Student: A tyrosine stands out on a helix of the bacterial nitrogenase-stabilizing protein NifW, in a site it shares with leucines and acidic residues. How does a nanobody meet that surface?

The NifW target: MFDTELELDMEALESAEDFLEYFGIEYDSAVVQVNRLHILQRFHDYLSAGGLPAEEDLRRELYRELLQSAYEDFVKSNALTEKVFNVFKVQKNQIFVPLSSLLIQR

The starting nanobody: QLQLVESGGGLVQAGGSLRLSCTASGSAYYMGWFRQGPGKEREFVAVIFVRNGNTYYVDSVKGRFTISRDNAKNTLYLQMNSLKSEDTAVYYCAAFAPPPEPKLYWGKGTRVTVSS

Predicted starting complex, target first:
């Protein structure tokens, strides 16, 4: 059972941004805005696997690496999403539909 | 399912060296070694993170053991030098798999016996 400064600090963290900032991980706000809950769920899944060292310094580095990995899983996904979005933007811009037709749609 | 196959265990004299190997069937975020000595709980020995190559060791093996990985062979190594009788244990390879099934996988273990 871990009752250390690390775990106490983590109990106060709420958002994906809070966790990333606590561990000093640089991140793209666009990736995190789209994936907040998924990043946190992935991080939780990694932590639930066990194999956590008892030494606080080692455990801190493991948490950082696992959170980095959880975030990076969605960097790739967000890059694909942006490519799909850019394709839709090109197709949308190439559709010669009167603006009034677009405004009818709710 | 990630499969881990260990090898390299054996009997060695105190002060000697031994190299453990573990071949993984798939990708991992990190791989490591744990050990369980007679009448003891399984304890952390060393870990290597695949993304950045960072390594961490339990204090009792620092300077004597070196964890490393051959990416091309997907094989984890533990070089154990200056072995002591207290290093006698079953050594387990462990690997944490990436999605879709992220969890910790364990090998069957390989026995290391250090004699006086």
């Amino acid at each position: 059972m871990f009752d250390t400064e690390l775990e106490l600090d983590m109990e106060a963290l709420e958002s994906a941004e809070d966790f990333l900032e606590y561990f000093g991980i640089e991140y793209d706000s666009a990736v995190v805005q789209v994936n907040r809950l998924h990043i946190l769920q992935r991080f939780h899944d990694y932590l639930s696997a066990g194999g956590l060292p008892a030494e606080e310094d080692l455990r801190r580095e493991l948490y950082r690496e696992l959170l980095q990995s959880a975030y990076e899983d969605f960097v790739k996904s967000n890059a694909l999403t942006e490519k799909v979005f850019n394709v839709f933007k090109v197709q949308k811009n190439q559709i010669f539909v009167p603006l009034s037709s677009l405004l009818i749609q709710r | 399912q990630l499969q881990l196959v260990e090898s390299g265990g054996g009997l060695v004299q105190a002060g000697g060296s031994l190299r453990l190997s573990c071949t993984a069937s798939g990708s991992a975020y990190y791989m490591g070694w744990f050990r369980q000595g007679p009448g003891k709980e399984r304890e952390f020995v060393a870990v290597i993170f695949v993304r950045n190559g960072n390594t961490y060791y339990v204090d009792s093996v620092k300077g004597r053991f070196t964890i490393s990985r051959d990416n091309a062979k997907n094989t984890l190594y533990l070089q154990m030098n200056s072995l002591k009788s207290e290093d006698t244990a079953v050594y387990y390879c462990a690997a944490f798999a990436p999605p879709p099934e992220p969890k910790l996988y364990w090998g069957k273990g390989t026995r290391v016996t250090v004699s006086s």

Tutor: Every structure and binding effect we discuss is computed, not measured. With each chain numbered sequentially, without an antibody scheme, that tyrosine is NifW's Tyr46, and the binder's Tyr29, Phe96 and Pro102 gather around it. The binder's Tyr30, Phe44, Phe49 and Tyr56 cover the target's Leu58, Leu62 and Leu66, beside its Glu61 and Glu65.

Student: What happens to binding when the binder carries lysine in place of Tyr56?

Tutor: Binding is predicted to deteriorate, so Tyr56 stays. Its ring lies against NifW's Leu58 and Glu61, and it hydrogen-bonds to that glutamate. The mutant has no reliable pose, but a flexible positive side chain seems a poor substitute for the ring, even beside acids.

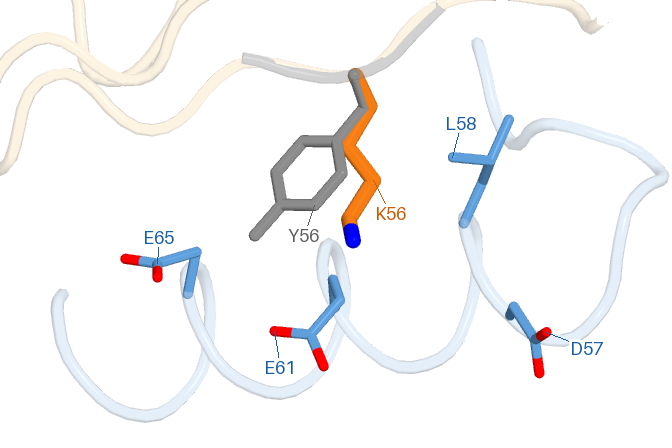
Lysine (orange) in place of the binder's Tyr56 (gray), overlaid on the earlier pose, with NifW's Asp57, Leu58, Glu61 and Glu65 in blue. Here and below, any dashes link polar atoms that lie close in one sampled model; the text goes by what most predictions agree on, which may be fewer bonds.

Student: Where does the mutant with isoleucine in place of Asn52 land relative to the best design so far?

Tutor: Below it in the predictions, so the edit is dropped. Asn52 hydrogen-bonds to NifW's Glu65, which an isoleucine side chain cannot do. That may be the cost, though the mutant's placement is too uncertain to tell.

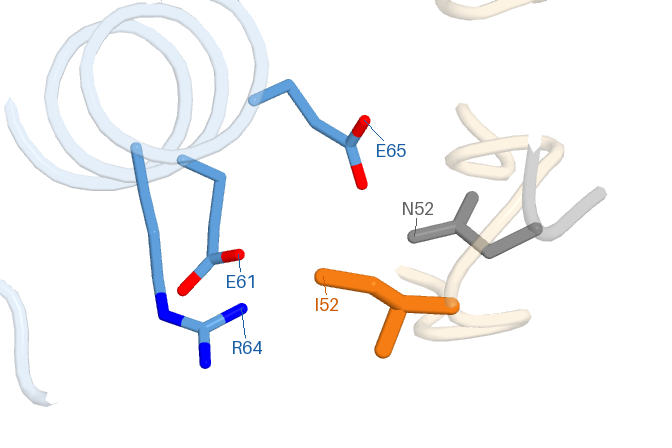
Isoleucine in place of Asn52, with NifW's Glu61, Arg64 and Glu65.

Student: Is the mutant with leucine in place of Tyr29 a weaker or stronger partner?

Tutor: Stronger, the modelling suggests, and Leu29 is carried forward. Tyr29 rests against NifW's Tyr46 and Ser69 and hydrogen-bonds to Tyr46 and Asp73. Leucine keeps the packing without those bonds. Perhaps they barely repay the cost of stripping water from the polar groups, and a smaller nonpolar side chain fits more easily.

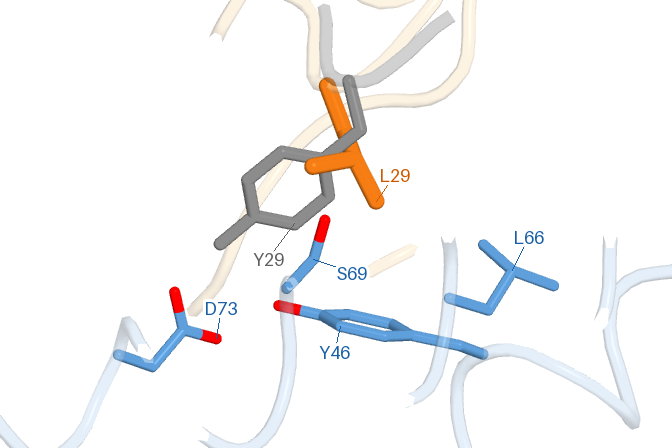
Leucine in place of Tyr29, with NifW's Tyr46, Leu66, Ser69 and Asp73.

Student: Say what arginine in place of Phe49 does to the interaction.

Tutor: It greatly loosens the predicted interaction, so Phe49 stays. The ring covers NifW's Leu62, Glu65 and Leu66, whereas the mutant finds no convincing pose. Burying a charge against those leucines probably costs more than the glutamate can repay.

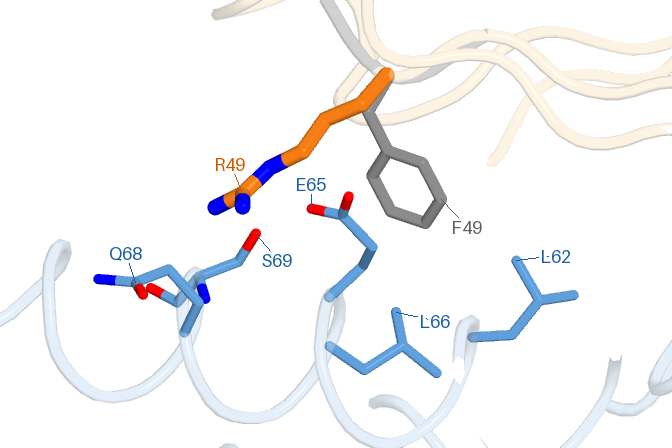
Arginine in place of Phe49, overlaid on the earlier pose, with NifW's Leu62, Glu65 and Leu66.

Student: With phenylalanine in place of Leu104, would you call the binder stronger or weaker?

Tutor: Neither; predicted binding is comparable, and Leu104 remains. Leucine only grazes NifW's Ala49, Gly50 and Gly51, while phenylalanine settles against Gly50 and Leu52. The binder also shifts: its Tyr30 changes partners and its Leu29 leaves the target's Tyr46, so gains and losses may cancel.

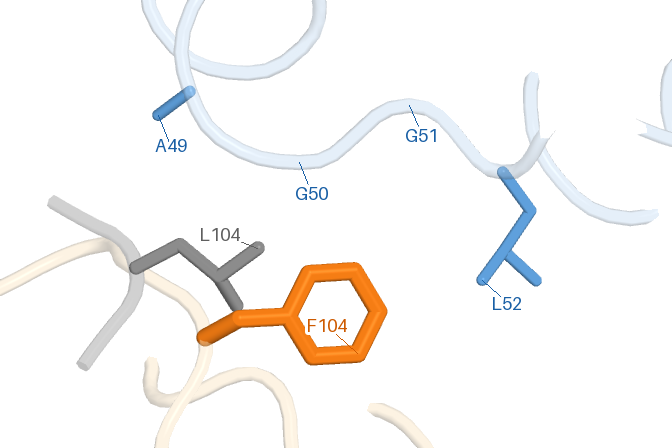
Phenylalanine in place of Leu104, with NifW's Ala49, Gly50, Gly51 and Leu52.

Student: What happens to binding with serine in place of Tyr30?

Tutor: It is expected to deteriorate, so Tyr30 is kept. Tyrosine reaches NifW's Leu66, but serine makes no lasting contact. The binder moves, and its Leu29 loses the target's Tyr46 and Ser69, suggesting that the large ring also helps seat its neighbor.

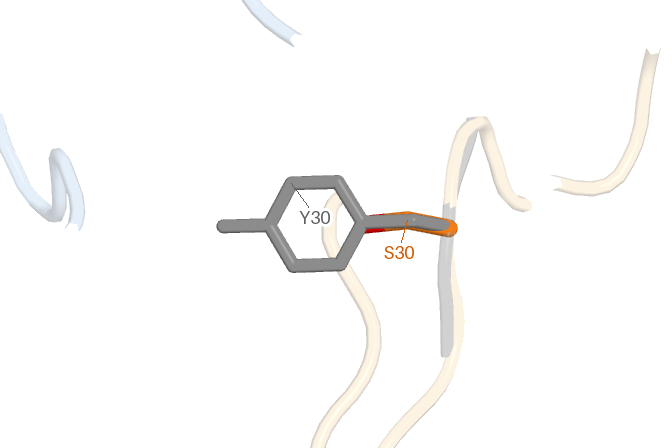
Serine in place of Tyr30, with the old binder overlaid on the new pose and no target residue near enough to draw.

Student: Where does phenylalanine in place of Leu29 land?

Tutor: Below the best design so far, as computed, so Leu29 stays. The ring touches NifW's Leu66 and Ser69 but gives up leucine's contact with Tyr46. A new salt bridge from the binder's Arg51 to the target's Glu72 apparently cannot compensate. With both aromatics trailing leucine, this spot seems to prefer a smaller side chain.

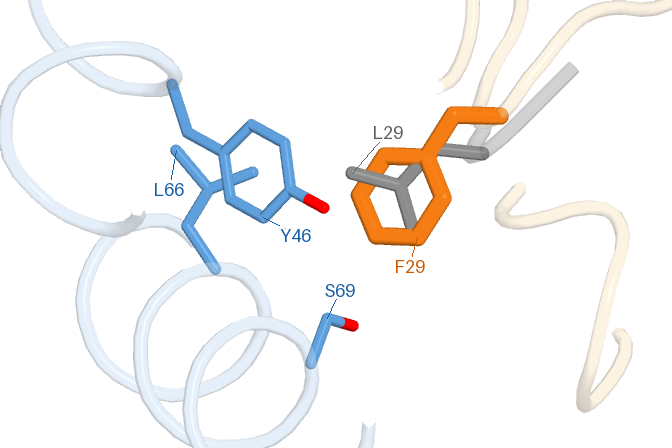
Phenylalanine in place of Leu29, with NifW's Tyr46, Leu66 and Ser69.

Student: Does valine in place of Pro99 make a weaker or stronger partner?

Tutor: Apparently neither, by prediction, and the edit is set aside. Proline touches NifW's Arg42, while valine has no consistent partner. As the pose shifts, the binder's Tyr30 trades the target's Leu66 for Leu62, and its Phe49 gains Leu58 and Glu61. The proline's contact looks dispensable.

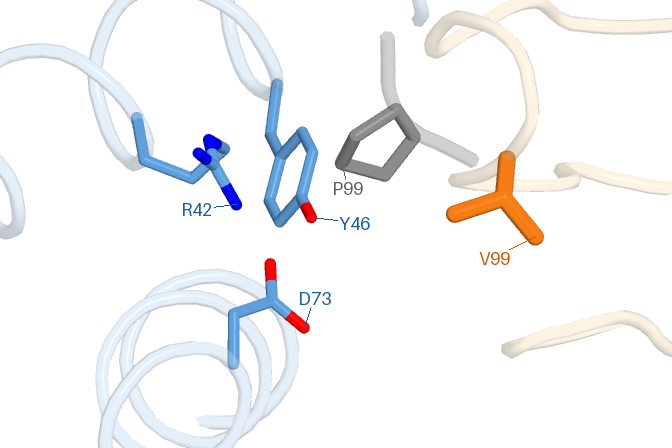
Valine in place of Pro99, with NifW's Arg42, Tyr46 and Asp73.

Student: Say what asparagine in place of Tyr56 does.

Tutor: It loosens the modelled interaction, so Tyr56 remains. In the best design so far, tyrosine spans NifW's Leu58, Glu61, Leu62 and Glu65, hydrogen-bonding to the last. Asparagine keeps Leu58 and bonds to Glu61 but covers less helix. Together with the lysine result, this suggests that the ring's breadth matters.

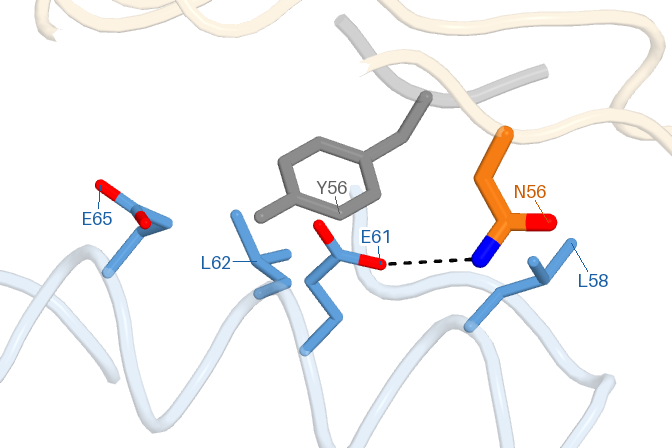
Asparagine in place of Tyr56, with NifW's Leu58, Glu61, Leu62 and Glu65.

Student: Would isoleucine in place of Phe96 give a stronger or weaker binder?

Tutor: Weaker, as predicted, so Phe96 stays. Its ring lies against NifW's Tyr46 and Ala49, whereas isoleucine meets Leu62 instead, and the binder's Leu29 loses the target's Ser69. Being nonpolar seems insufficient here without the reach and flat face of a ring.

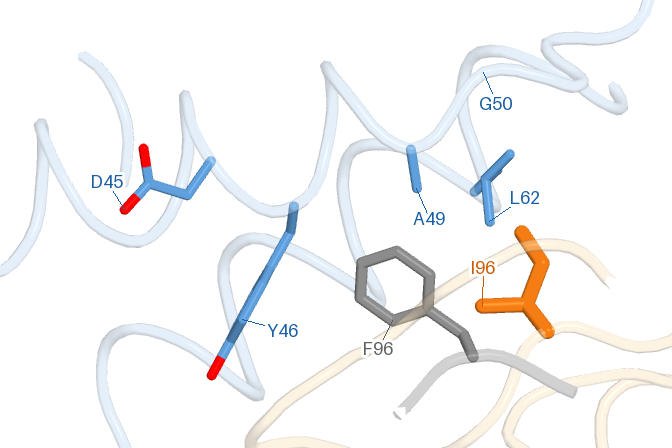
Isoleucine in place of Phe96, with NifW's Tyr46, Ala49 and Leu62.

Student: What happens when the binder carries arginine in place of Pro99?

Tutor: Binding is predicted to improve, and Arg99 is carried forward. Proline's contact with NifW's Arg42 gives way to a salt bridge with Asp73. The pose shifts, bringing the binder's Val47 and Phe49 onto the target's Leu58, though Leu29 leaves the target's Tyr46. Since valine brings no gain here, reaching the aspartate is a plausible explanation.

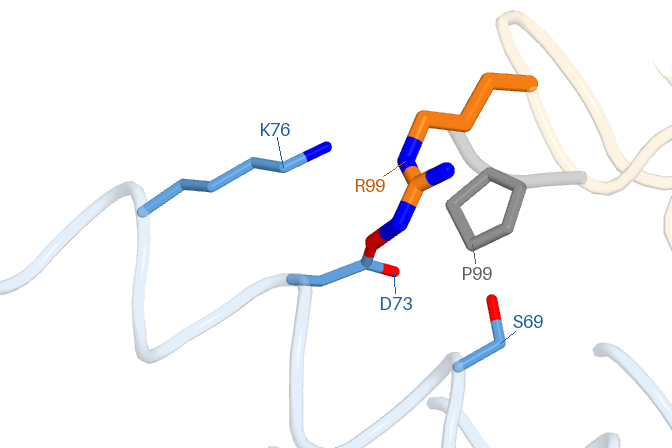
Arginine in place of Pro99, with the old binder overlaid on the new pose beside NifW's Ser69, Asp73 and Lys76.

Student: Where does the mutant with valine in place of Asn52 land?

Tutor: Above the best design so far in the predictions, so it takes over. Asparagine, which in this pose hydrogen-bonds to NifW's Glu61, yields to a valine resting against Glu65. The binder's Tyr56 picks up a bond to that same Glu61, perhaps covering the loss. The similar isoleucine fares worse in the starting design, so either size or the surrounding pose may decide the matter.

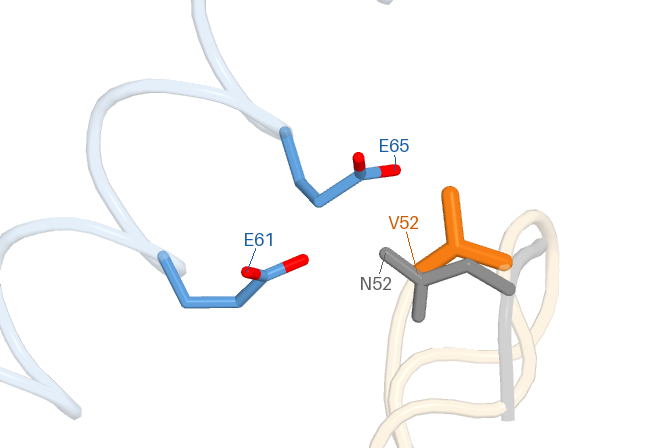
Valine in place of Asn52, with NifW's Glu61 and Glu65.

Student: Take isoleucine in place of Phe49, asparagine in place of Val52 and histidine in place of Arg99 together. Is that a weaker or stronger partner?

Tutor: Stronger, it appears from the modelling, and all three edits are kept. Ile49 retains phenylalanine's contacts with NifW's Glu61 and Glu65 but releases Leu58 and Leu62. Asn52 trades valine's packing for a hydrogen bond to the target's Glu61. His99 replaces the salt bridge with hydrogen bonds to NifW's Tyr46 and Asp73, as suits a ring that can both donate and accept. The binder's Tyr30 also gains a bond to the backbone of the target's Gly50. Because the edits arrive together, none can claim the credit.

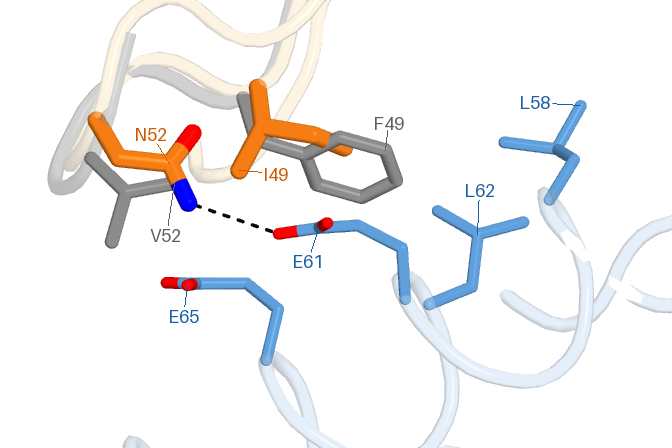
Isoleucine in place of Phe49 and asparagine in place of Val52, with NifW's Leu58, Glu61, Leu62 and Glu65.

Student: Say what arginine in place of Tyr30 does to the interaction.

Tutor: It loosens the computed interaction sharply, so Tyr30 stays. Besides making that backbone bond, tyrosine nestles against NifW's Gly50, Leu52 and Leu62. The mutant cannot be placed reliably, but a charge probably suits this largely nonpolar patch poorly.

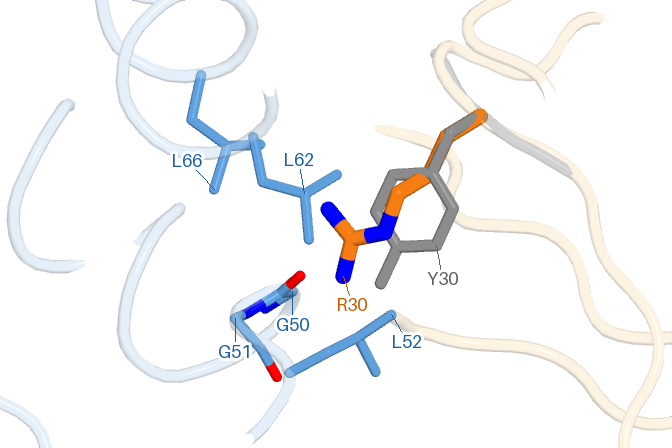
Arginine in place of Tyr30, overlaid on the earlier pose, with NifW's Gly50, Leu52, Leu62 and Leu66.

Student: With tyrosine in place of Asn52, tryptophan in place of His99 and methionine in place of Leu104, would you call the result stronger or weaker?

Tutor: Weaker, by prediction, and none is kept. Tyr52 only brushes NifW's Gln68, and the hydrogen bonds from binder positions 52 and 56 to the target's Glu61 disappear. Trp99 finds no stable partner, forfeiting histidine's bonds. Met104, like leucine, just skims the target's Ala49 and Leu52. The lost bonds may explain the decline, but no single edit can be blamed.

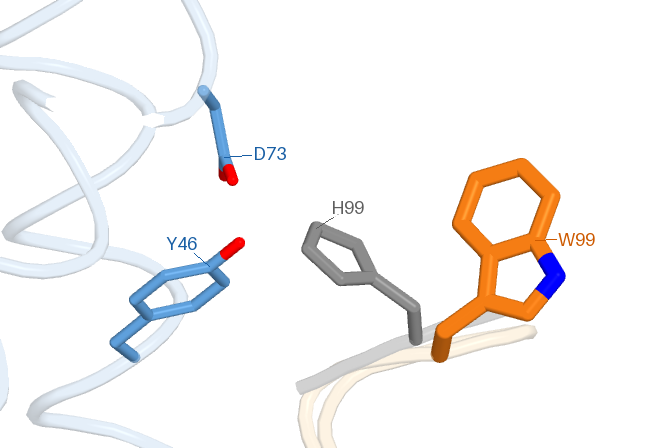
Tryptophan in place of His99, with NifW's Tyr46 and Asp73.

Student: What happens to binding with isoleucine in place of Pro98?

Tutor: It is expected to deteriorate, so Pro98 remains. Either residue touches NifW's Tyr46, but with isoleucine the binder's Phe96 loses that tyrosine, and His99 loses its bonds to the target's Tyr46 and Asp73. Proline restricts the backbone, so it probably holds its loop neighbors in position.

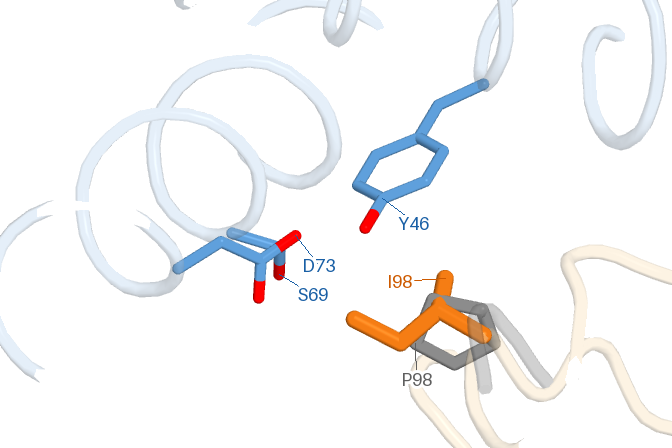
Isoleucine in place of Pro98, with NifW's Tyr46, Ser69 and Asp73.

Student: Where does asparagine in place of Ile49 land?

Tutor: Far below the best design so far in predicted binding, so Ile49 stays. Isoleucine leans on NifW's Glu61 and Glu65, presumably along their hydrocarbon stems, and the mutant has no dependable pose. Asparagine is not much smaller, so polarity is the likelier problem, in keeping with arginine's result here.

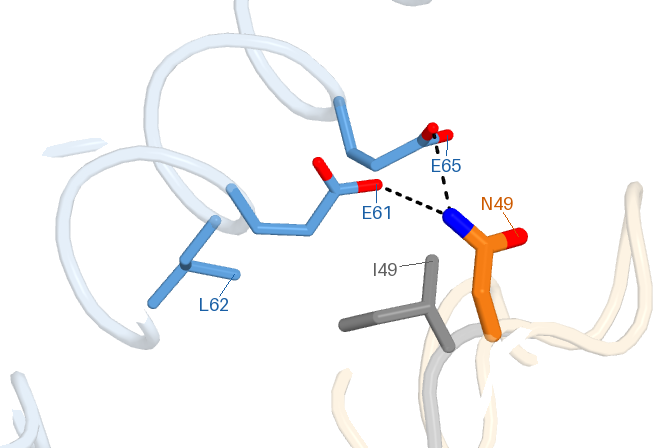
Asparagine in place of Ile49, with NifW's Glu61, Leu62 and Glu65.

Student: Which design ranks highest overall?

Tutor: The one with leucine in place of Tyr29, isoleucine in place of Phe49 and histidine in place of Pro99. It is predicted to bind far better than the start, and its interface is modelled with confidence.

Its sequence: QLQLVESGGGLVQAGGSLRLSCTASGSALYMGWFRQGPGKEREFVAVIIVRNGNTYYVDSVKGRFTISRDNAKNTLYLQMNSLKSEDTAVYYCAAFAPHPEPKLYWGKGTRVTVSS

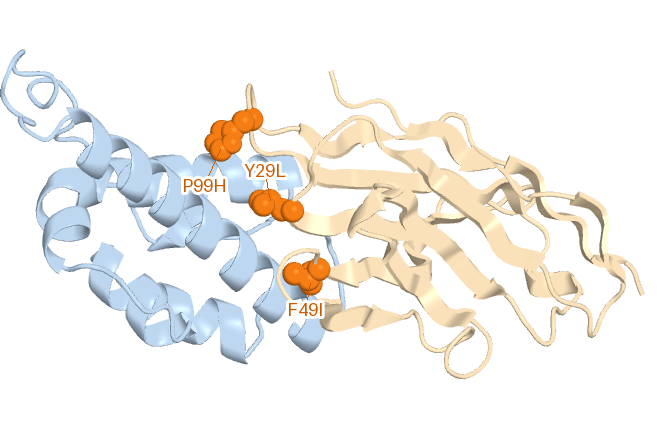
The whole final complex, with NifW pale blue, the binder pale orange and the side chains that differ from the start as orange spheres.

Student: So what does this target want from a binder?

Tutor: The predictions favor aromatic rings at binder positions 30, 56 and 96: tyrosine against NifW's Gly50, Leu52 and Leu62, tyrosine across its Leu58 and Glu61, and phenylalanine beside its Tyr46. They favor proline at 98, apparently to shape the loop, and arginine or histidine at 99 to reach the target's Asp73. Position 49 does best with a nonpolar side chain, and 29 with leucine over an aromatic. Position 52 accepts compact asparagine or valine, depending on its surroundings.

The predictions argue against shrinking those rings, replacing Pro98, or putting arginine at 30 or a polar residue at 49. Although the site is rich in acids, they favor added positive charge only where it finds a partner without displacing nonpolar packing on the target's leucines.